Engineer: The most distinctive residue of this site is a glycine, in a loop just past the end of a helix. The target is a VOC domain-containing protein, possibly just one domain of it, and the binder is a nanobody.

Target: MNLNQITLPVSDLKKAIRFYQQLGFILIVDSPHYARFECPDGQATFSLSYETAAYNNGAVIYFEHEKLDEWVAVLKEKGVVFDQDPTDQTYLWREAILHDPSGNKIKLYWAGDNRRFPPWRVNKANP

Starting nanobody: QVQLVETGGGLVQAGGSLRLSCAASGNISSIDRMGWFRQAPGKQRELVAAITSSGKTNYADSVKGRFTISRDNTKGSVYLQMNSLKPEDTAVYYCAASEFFILLGDDSYWGRGTQVTVSS

Co-folded model of the target and the binder:
């Protein structure tokens, strides 16, 4: 089995579409209450679903880029304000933080081999 | 439908200070991002500082610690306090506003610019 698609709840679909397009994602489905995006790299997709109910989404969505600092620098030159600039974490990931227009927490990150094979991996069989 | 007017530019000696103001008018309730860009002769327009409606800020590395951006959401005004000015700060300074998170975009609003000249 493979996780390769998620849906984010959004309160303003047009603003959310613009936000993810400006991050560099590619709109592939555009409907009155639904949008789907593909990533410029890899096979994963994600969707935006219009929701009328107020709720707090506790999930955090990660988008990886091996040239994280360059990606963030380009966005900052365009006037993007990050909640956290790229910062090394004690769990060996490098992360920057945004929130989308609906309050969804988003991390732009790079972890390399430490995504799957951190030193504290509980199943330590080598690939 | 948003108009931006910059004021406060001028000539100043190196080490001096200026305060730029930008007044927005029209349908300003949808504006989320405001900020300042600058363009020196023969160079590309570059970000100086950006500020969100919640007060979060982003500064170009070249101005950190010397410039301060601030905003009055009620008036739709944004300000740039420019201290310890250097000759390389000489440029036309443009006010920008957007309802989206990128200020350097096709759907952004721009002022006409104000000249800042820093003499050595």
């Amino acid at each position: 089995m493979n996780l390769n698609q998620i849906t984010l709840p959004v309160s303003d679909l047009k603003k959310a579409i613009r936000f993810y397009q400006q991050l560099g994602f590619i709109l592939i489905v555009d409907s009155p209450h639904y949008a789907r995006f593909e990533c410029p790299d890899g096979q994963a997709t994600f969707s935006l679903s219009y929701e009328t109910a107020a709720y707090n989404n506790g999930a955090v969505i990660y988008f990886e880029h091996e040239k994280l600092d360059e990606w963030v620098a380009v966005l900052k030159e365009k006037g993007v304000v990050f909640d956290q600039d790229p910062t090394d974490q004690t769990y060996l990931w490098r992360e920057a933080i945004l929130h989308d227009p609906s309050g969804n927490k988003i991390k732009l990150y790079w972890a390399g081999d430490n995504r799957r094979f951190p030193p504290w991996r509980v199943n330590k069989a080598n690939p | 439908q948003v108009q931006l007017v910059e004021t406060g530019g001028g000539l100043v000696q190196a080490g001096g200070s200026l305060r730029l103001s930008c007044a927005a008018s029209g349908n300003i309730s949808s504006i989320d991002r405001m900020g300042w860009f600058r363009q020196a002769p023969g160079k590309q327009r570059e970000l100086v500082a950006a500020i969100t409606s919640s007060g979060k800020t982003n500064y170009a590395d070249s101005v950190k610690g010397r410039f301060t951006i601030s905003r009055d959401n009620t008036k739709g005004s944004v300000y740039l306090q420019m201290n310890s000015l250097k000759p390389e700060d000489t440029a036309v300074y443009y006010c920008a506003a957007s309802e989206f998170f990128i200020l350097l975009g096709d759907d952004s609003y721009w002022g006409r610019g104000t000249q800042v000249t820093v003499s050595s």

Where does the binder sit?

Analyst: It covers that glycine, Gly79, the neighboring Val80 and Val81, and helical stretches running from Lys15 to Leu23 and from Leu75 to Lys78 of the target. All structures here are models, and every verdict on binding is a prediction drawn from the modeled interface, not a measurement. Numbering is sequential along each chain, without any antibody scheme.

Engineer: The first candidate carries L104E+D107F, both in CDR3. How does it fare?

Analyst: It is predicted to bind far worse, with no reliable pose. In the starting binder, Leu104 rests against the target's Lys78 and shares a backbone hydrogen bond with it, while Asp107 forms a salt bridge with the target's Arg18. Phenylalanine cannot supply that charge, a plausible cost, though the replacements are not tested separately.

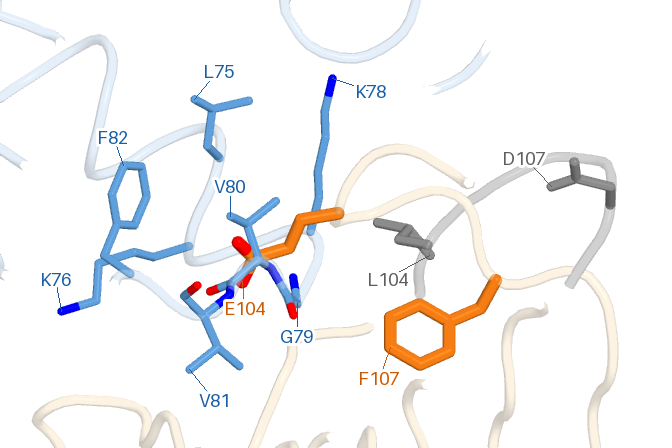
L104E+D107F is laid onto the earlier pose near the target's Lys78, Gly79 and Val80, with old side chains gray, new ones orange and target residues blue. Dashes in these pictures mark polar contacts in a single prediction; some don't hold up in repeat predictions, and the text doesn't count them.

Engineer: What about K56G+I102L, in CDR2 and CDR3?

Analyst: Predicted affinity rises, and both replacements are carried forward. Gly56 gives up the lysine's salt bridge to the target's Asp83, so that bridge appears dispensable. Leu102 keeps the isoleucine's contacts with the target's Gln22 and Lys78, loses Val80, and gains a hydrogen bond from its backbone to Gln22. The binder's Phe101 also reaches the target's Leu98. Moving the side chain's branch away from the backbone may help the loop settle.

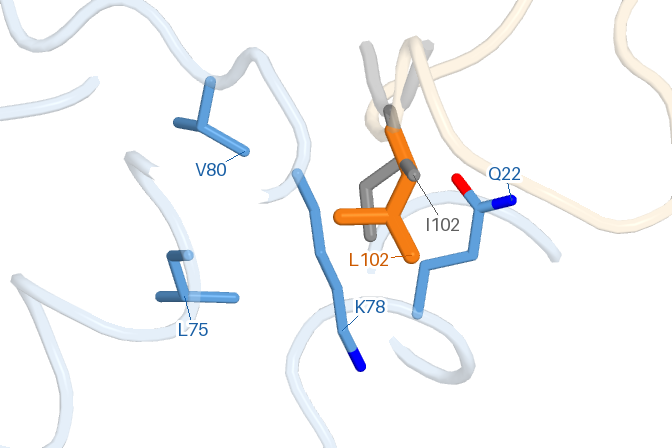
I102L is shown with the target's Gln22, Leu75, Lys78 and Val80.

Engineer: On that design, what does R33N+L104D do?

Analyst: It is expected to enhance affinity and becomes the best design so far. In CDR1, Arg33 only grazes the target's Val81, whereas the shorter Asn33 hydrogen-bonds to the backbone of Gly79. Asp104 retains the leucine's backbone bond and contact with the target's Lys78. Its charge may suit that lysine, but no salt bridge is modeled, and either replacement could account for the gain.

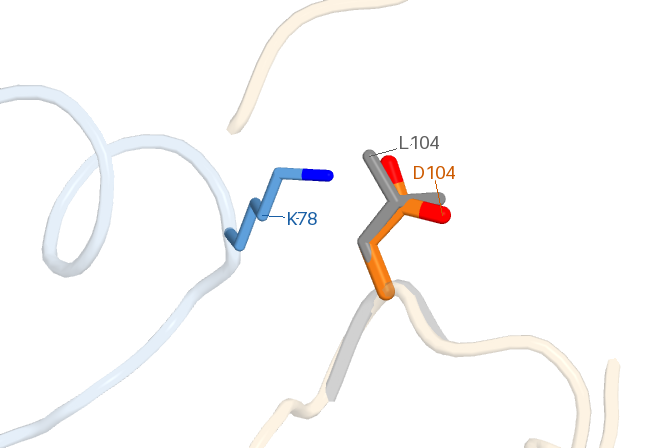
L104D is shown beside the target's Lys78.

Engineer: And A50I+N58T, both in CDR2?

Analyst: That pair is predicted to impair binding severely, leaving no trustworthy pose. The binder's Ala50 lies against the target's Gly79, where isoleucine may be too bulky. Its Asn58 hydrogen-bonds to the backbone of the target's Lys76 and Val80, and the shorter threonine may not reach them.

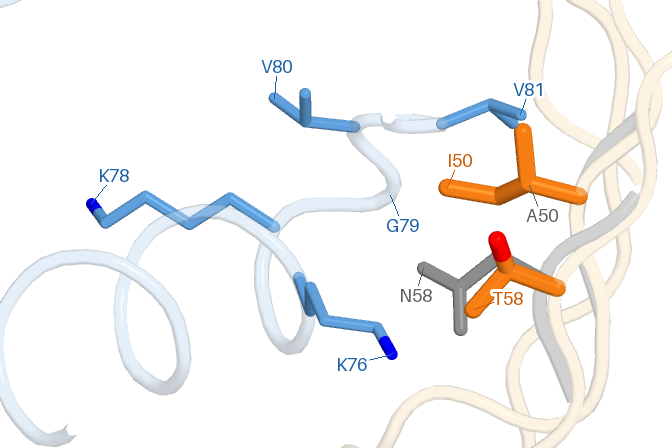
A50I+N58T is laid onto the earlier pose near the target's Lys76, Gly79, Val80 and Val81.

Engineer: How does D32S+F101S compare with the best design so far?

Analyst: It is expected to be a much weaker binder, and its placement is uncertain. In that best design, Asp32 of CDR1 forms a salt bridge with the target's Lys15. Phe101 nestles among the target's Phe19, Gln22, Leu23, Val80 and Leu98, with a backbone hydrogen bond to Gln22. Serine offers neither the charge nor the hydrophobic bulk, so both losses may matter.

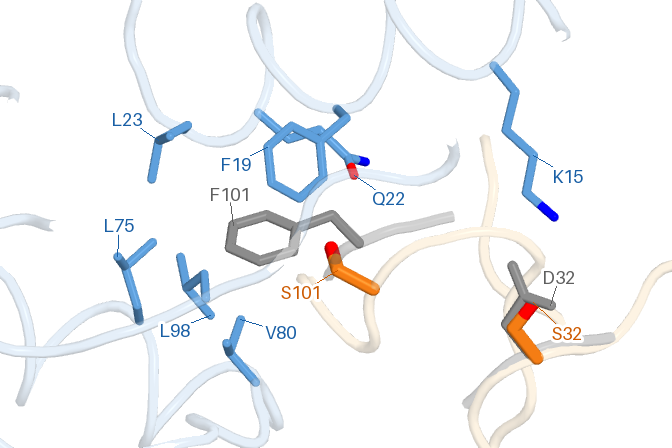
D32S+F101S is laid onto the earlier pose near the target's Lys15, Phe19, Leu23 and Val80.

Engineer: What happens with F100I+F101Y, in CDR3?

Analyst: Predicted affinity falls sharply. Ile100 touches the target's Lys15 and Arg18, just as the phenylalanine does. Tyr101 keeps the target's Phe19, Val80 and Leu98 but loses Leu23 and Gln22, instead meeting His99 and hydrogen-bonding to its backbone. The binder's Leu102 regains Val80. The added hydroxyl may pull the ring out of its hydrophobic seat, although Ile100 could share the blame.

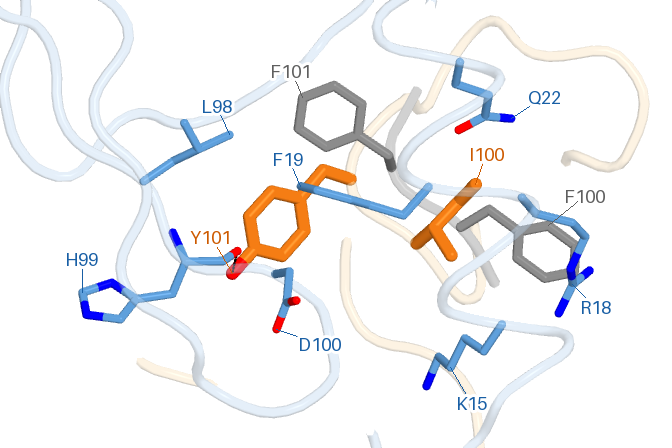
F100I+F101Y is shown with the target's Lys15, Arg18, Phe19, Gln22, Leu98 and His99.

Engineer: And E99D+F101Y?

Analyst: This too is predicted to bind far worse, and no dependable pose emerges. The binder's Glu99 has only marginal contact with the target's Lys15, and aspartate keeps its charge. Two large setbacks with different partners point toward Tyr101, without isolating it.

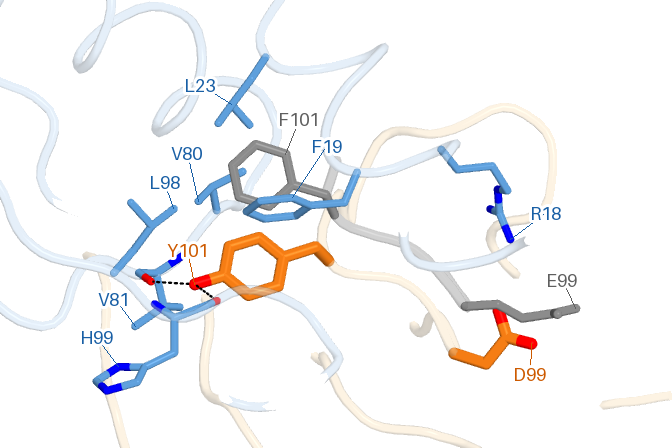
E99D+F101Y is shown with the target's Arg18, Phe19, Leu23, Val80 and His99.

Engineer: Where does F100Y+D107R come out?

Analyst: It is expected to reduce affinity greatly, and the model cannot place it with confidence. Arginine replaces the binder's salt-bridging Asp107 with a positive charge that probably repels the target's Arg18. Tyr100 also adds a hydroxyl to the ring lying against the target's Lys15 and Arg18, with unknown effect.

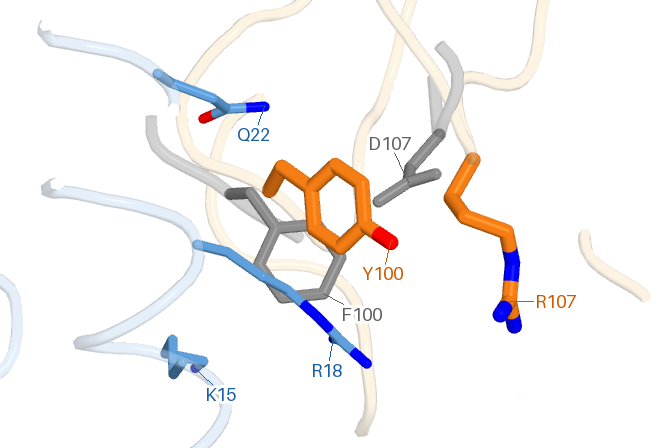
F100Y+D107R is shown with the target's Lys15, Arg18 and Gln22.

Engineer: What is the prediction for D104L+D106E, also in CDR3?

Analyst: A much weaker binder is expected, with no settled pose. Leucine removes the negative charge beside the target's Lys78, yet the starting design accommodates it at this position. The binder's Asp106 only skims the target's Arg18, and glutamate is a modest change. The contacts do not explain so large a drop.

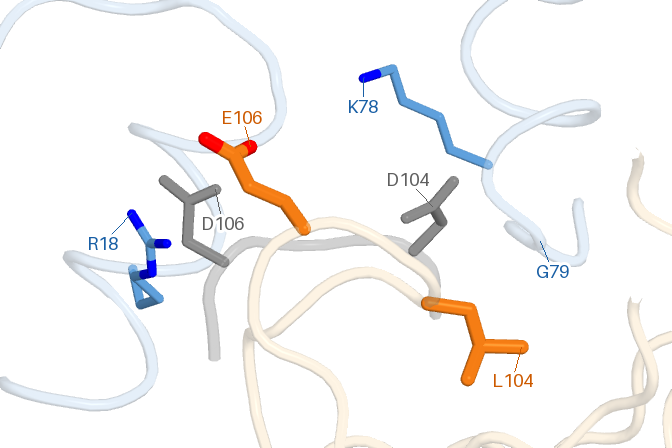
D104L+D106E is laid onto the earlier pose near the target's Arg18, Lys78 and Gly79.

Engineer: How about T52K+F101L, in CDR2 and CDR3?

Analyst: It is predicted to improve binding, making it the best design so far. Lys52 leans on the target's Val81, as the threonine does. Leu101 loses the target's Leu98 but keeps Phe19, Gln22, Leu23 and Val80, along with the backbone hydrogen bond to Gln22. This patch apparently accepts a nonpolar side chain without an aromatic ring. Which replacement brings the gain is unresolved.

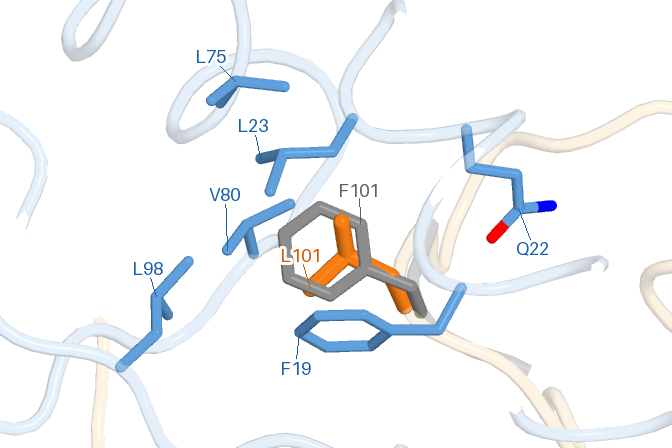
F101L is shown with the target's Phe19, Gln22, Leu23, Val80 and Leu98.

Engineer: From there, what does A50L+T57K give?

Analyst: Predicted affinity falls steeply, and the pose is unreliable. The binder's Thr57 hardly meets the target's Val81, whereas Ala50 sits directly on Gly79. Glycine has no side chain and lets a partner come very close, so leucine may force the surfaces apart.

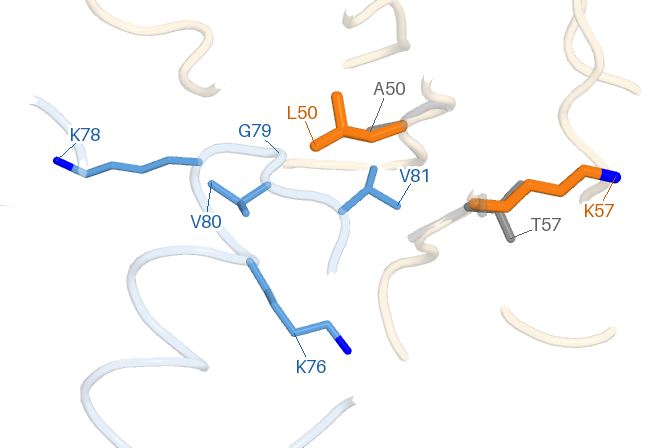
A50L+T57K is laid onto the earlier pose near the target's Lys78, Gly79, Val80 and Val81.

Engineer: And S30F+T57D, in CDR1 and CDR2?

Analyst: Predicted affinity is essentially unchanged, so neither replacement is kept. Before and after, binder position 30 only brushes the target's Lys15, and position 57 its Val81. Both seem peripheral enough to accept these changes in size and charge.

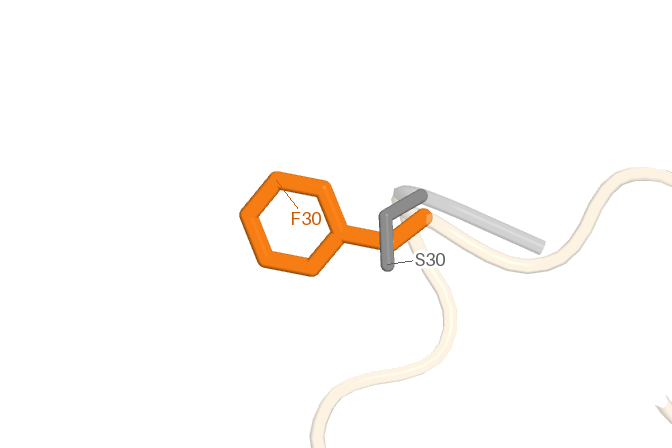
S30F is shown, with no target residue close enough to be drawn.

Engineer: What of A50I+I51F, in CDR2?

Analyst: It is predicted to bind far worse, without a credible pose. The binder's Ile51 scarcely contacts the target's Val81, though phenylalanine there could disturb the nanobody's own packing. Every candidate that enlarges Ala50 suffers a large predicted loss, which suggests crowding against the target's Gly79, even though each carries a second replacement.

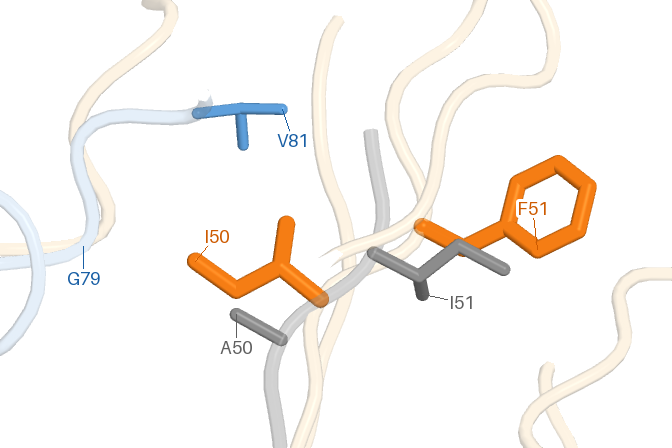
A50I+I51F is shown with the target's Gly79 and Val81.

Engineer: How does E99K+L103N, in CDR3, fare?

Analyst: It is expected to reduce affinity drastically, with no convincing placement. The binder's Leu103 covers the target's Gly79 and shares a backbone hydrogen bond with Lys78. Asparagine could in principle keep that bond, but offers less nonpolar surface. Lys99 also puts a positive charge near the target's Lys15. Either could be responsible.

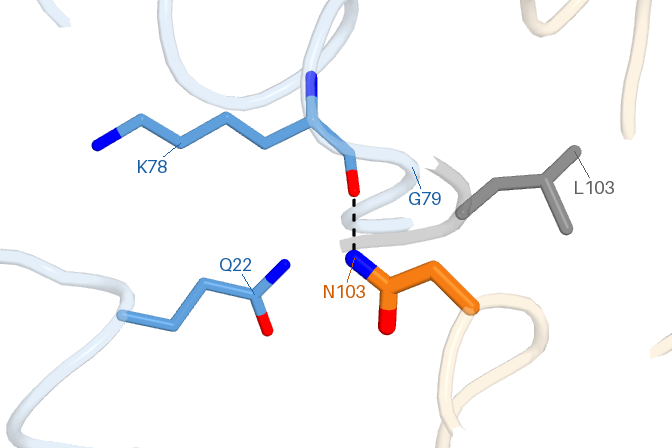
L103N is shown with the target's Gln22, Lys78 and Gly79.

Engineer: And S30G+I51V, in CDR1 and CDR2?

Analyst: It is predicted to bind about as well, and the best design so far stays. Gly30 and Val51 remain at the fringe of the target's Lys15 and Val81, respectively, so trimming these side chains probably removes little from the interface.

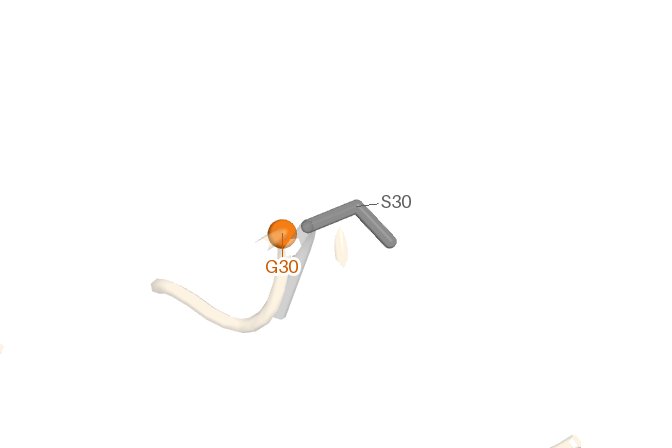
S30G is shown, with no target residue near enough to appear.

Engineer: Which design is best overall?

Analyst: The one carrying R33N+T52K+K56G+F101L+I102L+L104D. It is predicted to bind far better than the starting nanobody, and its interface is modeled with confidence.

Its sequence: QVQLVETGGGLVQAGGSLRLSCAASGNISSIDNMGWFRQAPGKQRELVAAIKSSGGTNYADSVKGRFTISRDNTKGSVYLQMNSLKPEDTAVYYCAASEFLLLDGDDSYWGRGTQVTVSS

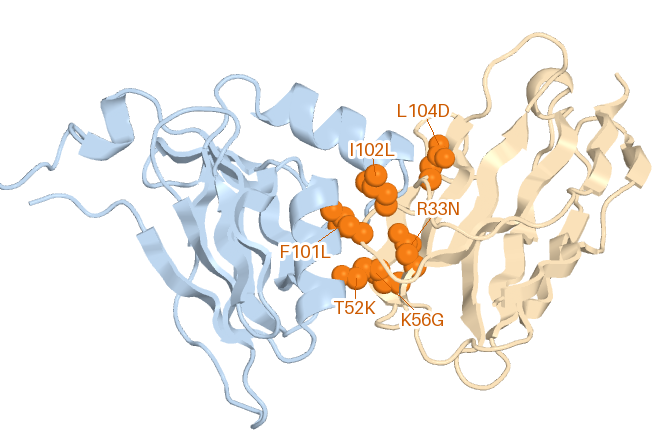
The whole final complex is shown with the target pale blue, the binder pale orange and the side chains that differ from the start as orange spheres.

Engineer: So what does this target want from a binder?

Analyst: The predictions favor a close fit around the target's Gly79, with a small Ala50 and nonpolar Leu47 and Leu103 on the binder. They favor short polar side chains, Asn33 and Asn58, bonding to the target's backbone nearby, while Lys52 rests on Val81.

CDR3 carries much of the rest. Leu101 occupies the target's hydrophobic patch of Phe19, Leu23 and Val80, and the backbone from binder positions 101 to 104 bonds to the target's Gln22 and Lys78. Phe100 lies against the target's Lys15 and Arg18, Asp107 pairs with Arg18, and Asp104 sits beside Lys78.

The predictions argue against bulk at binder position 50, hydroxyl-bearing side chains at 101 and loss of the acid at 107, and less firmly against a polar residue at 103. Positions 30 and 57 look more forgiving. Because the replacements all come in pairs, these preferences remain inferences.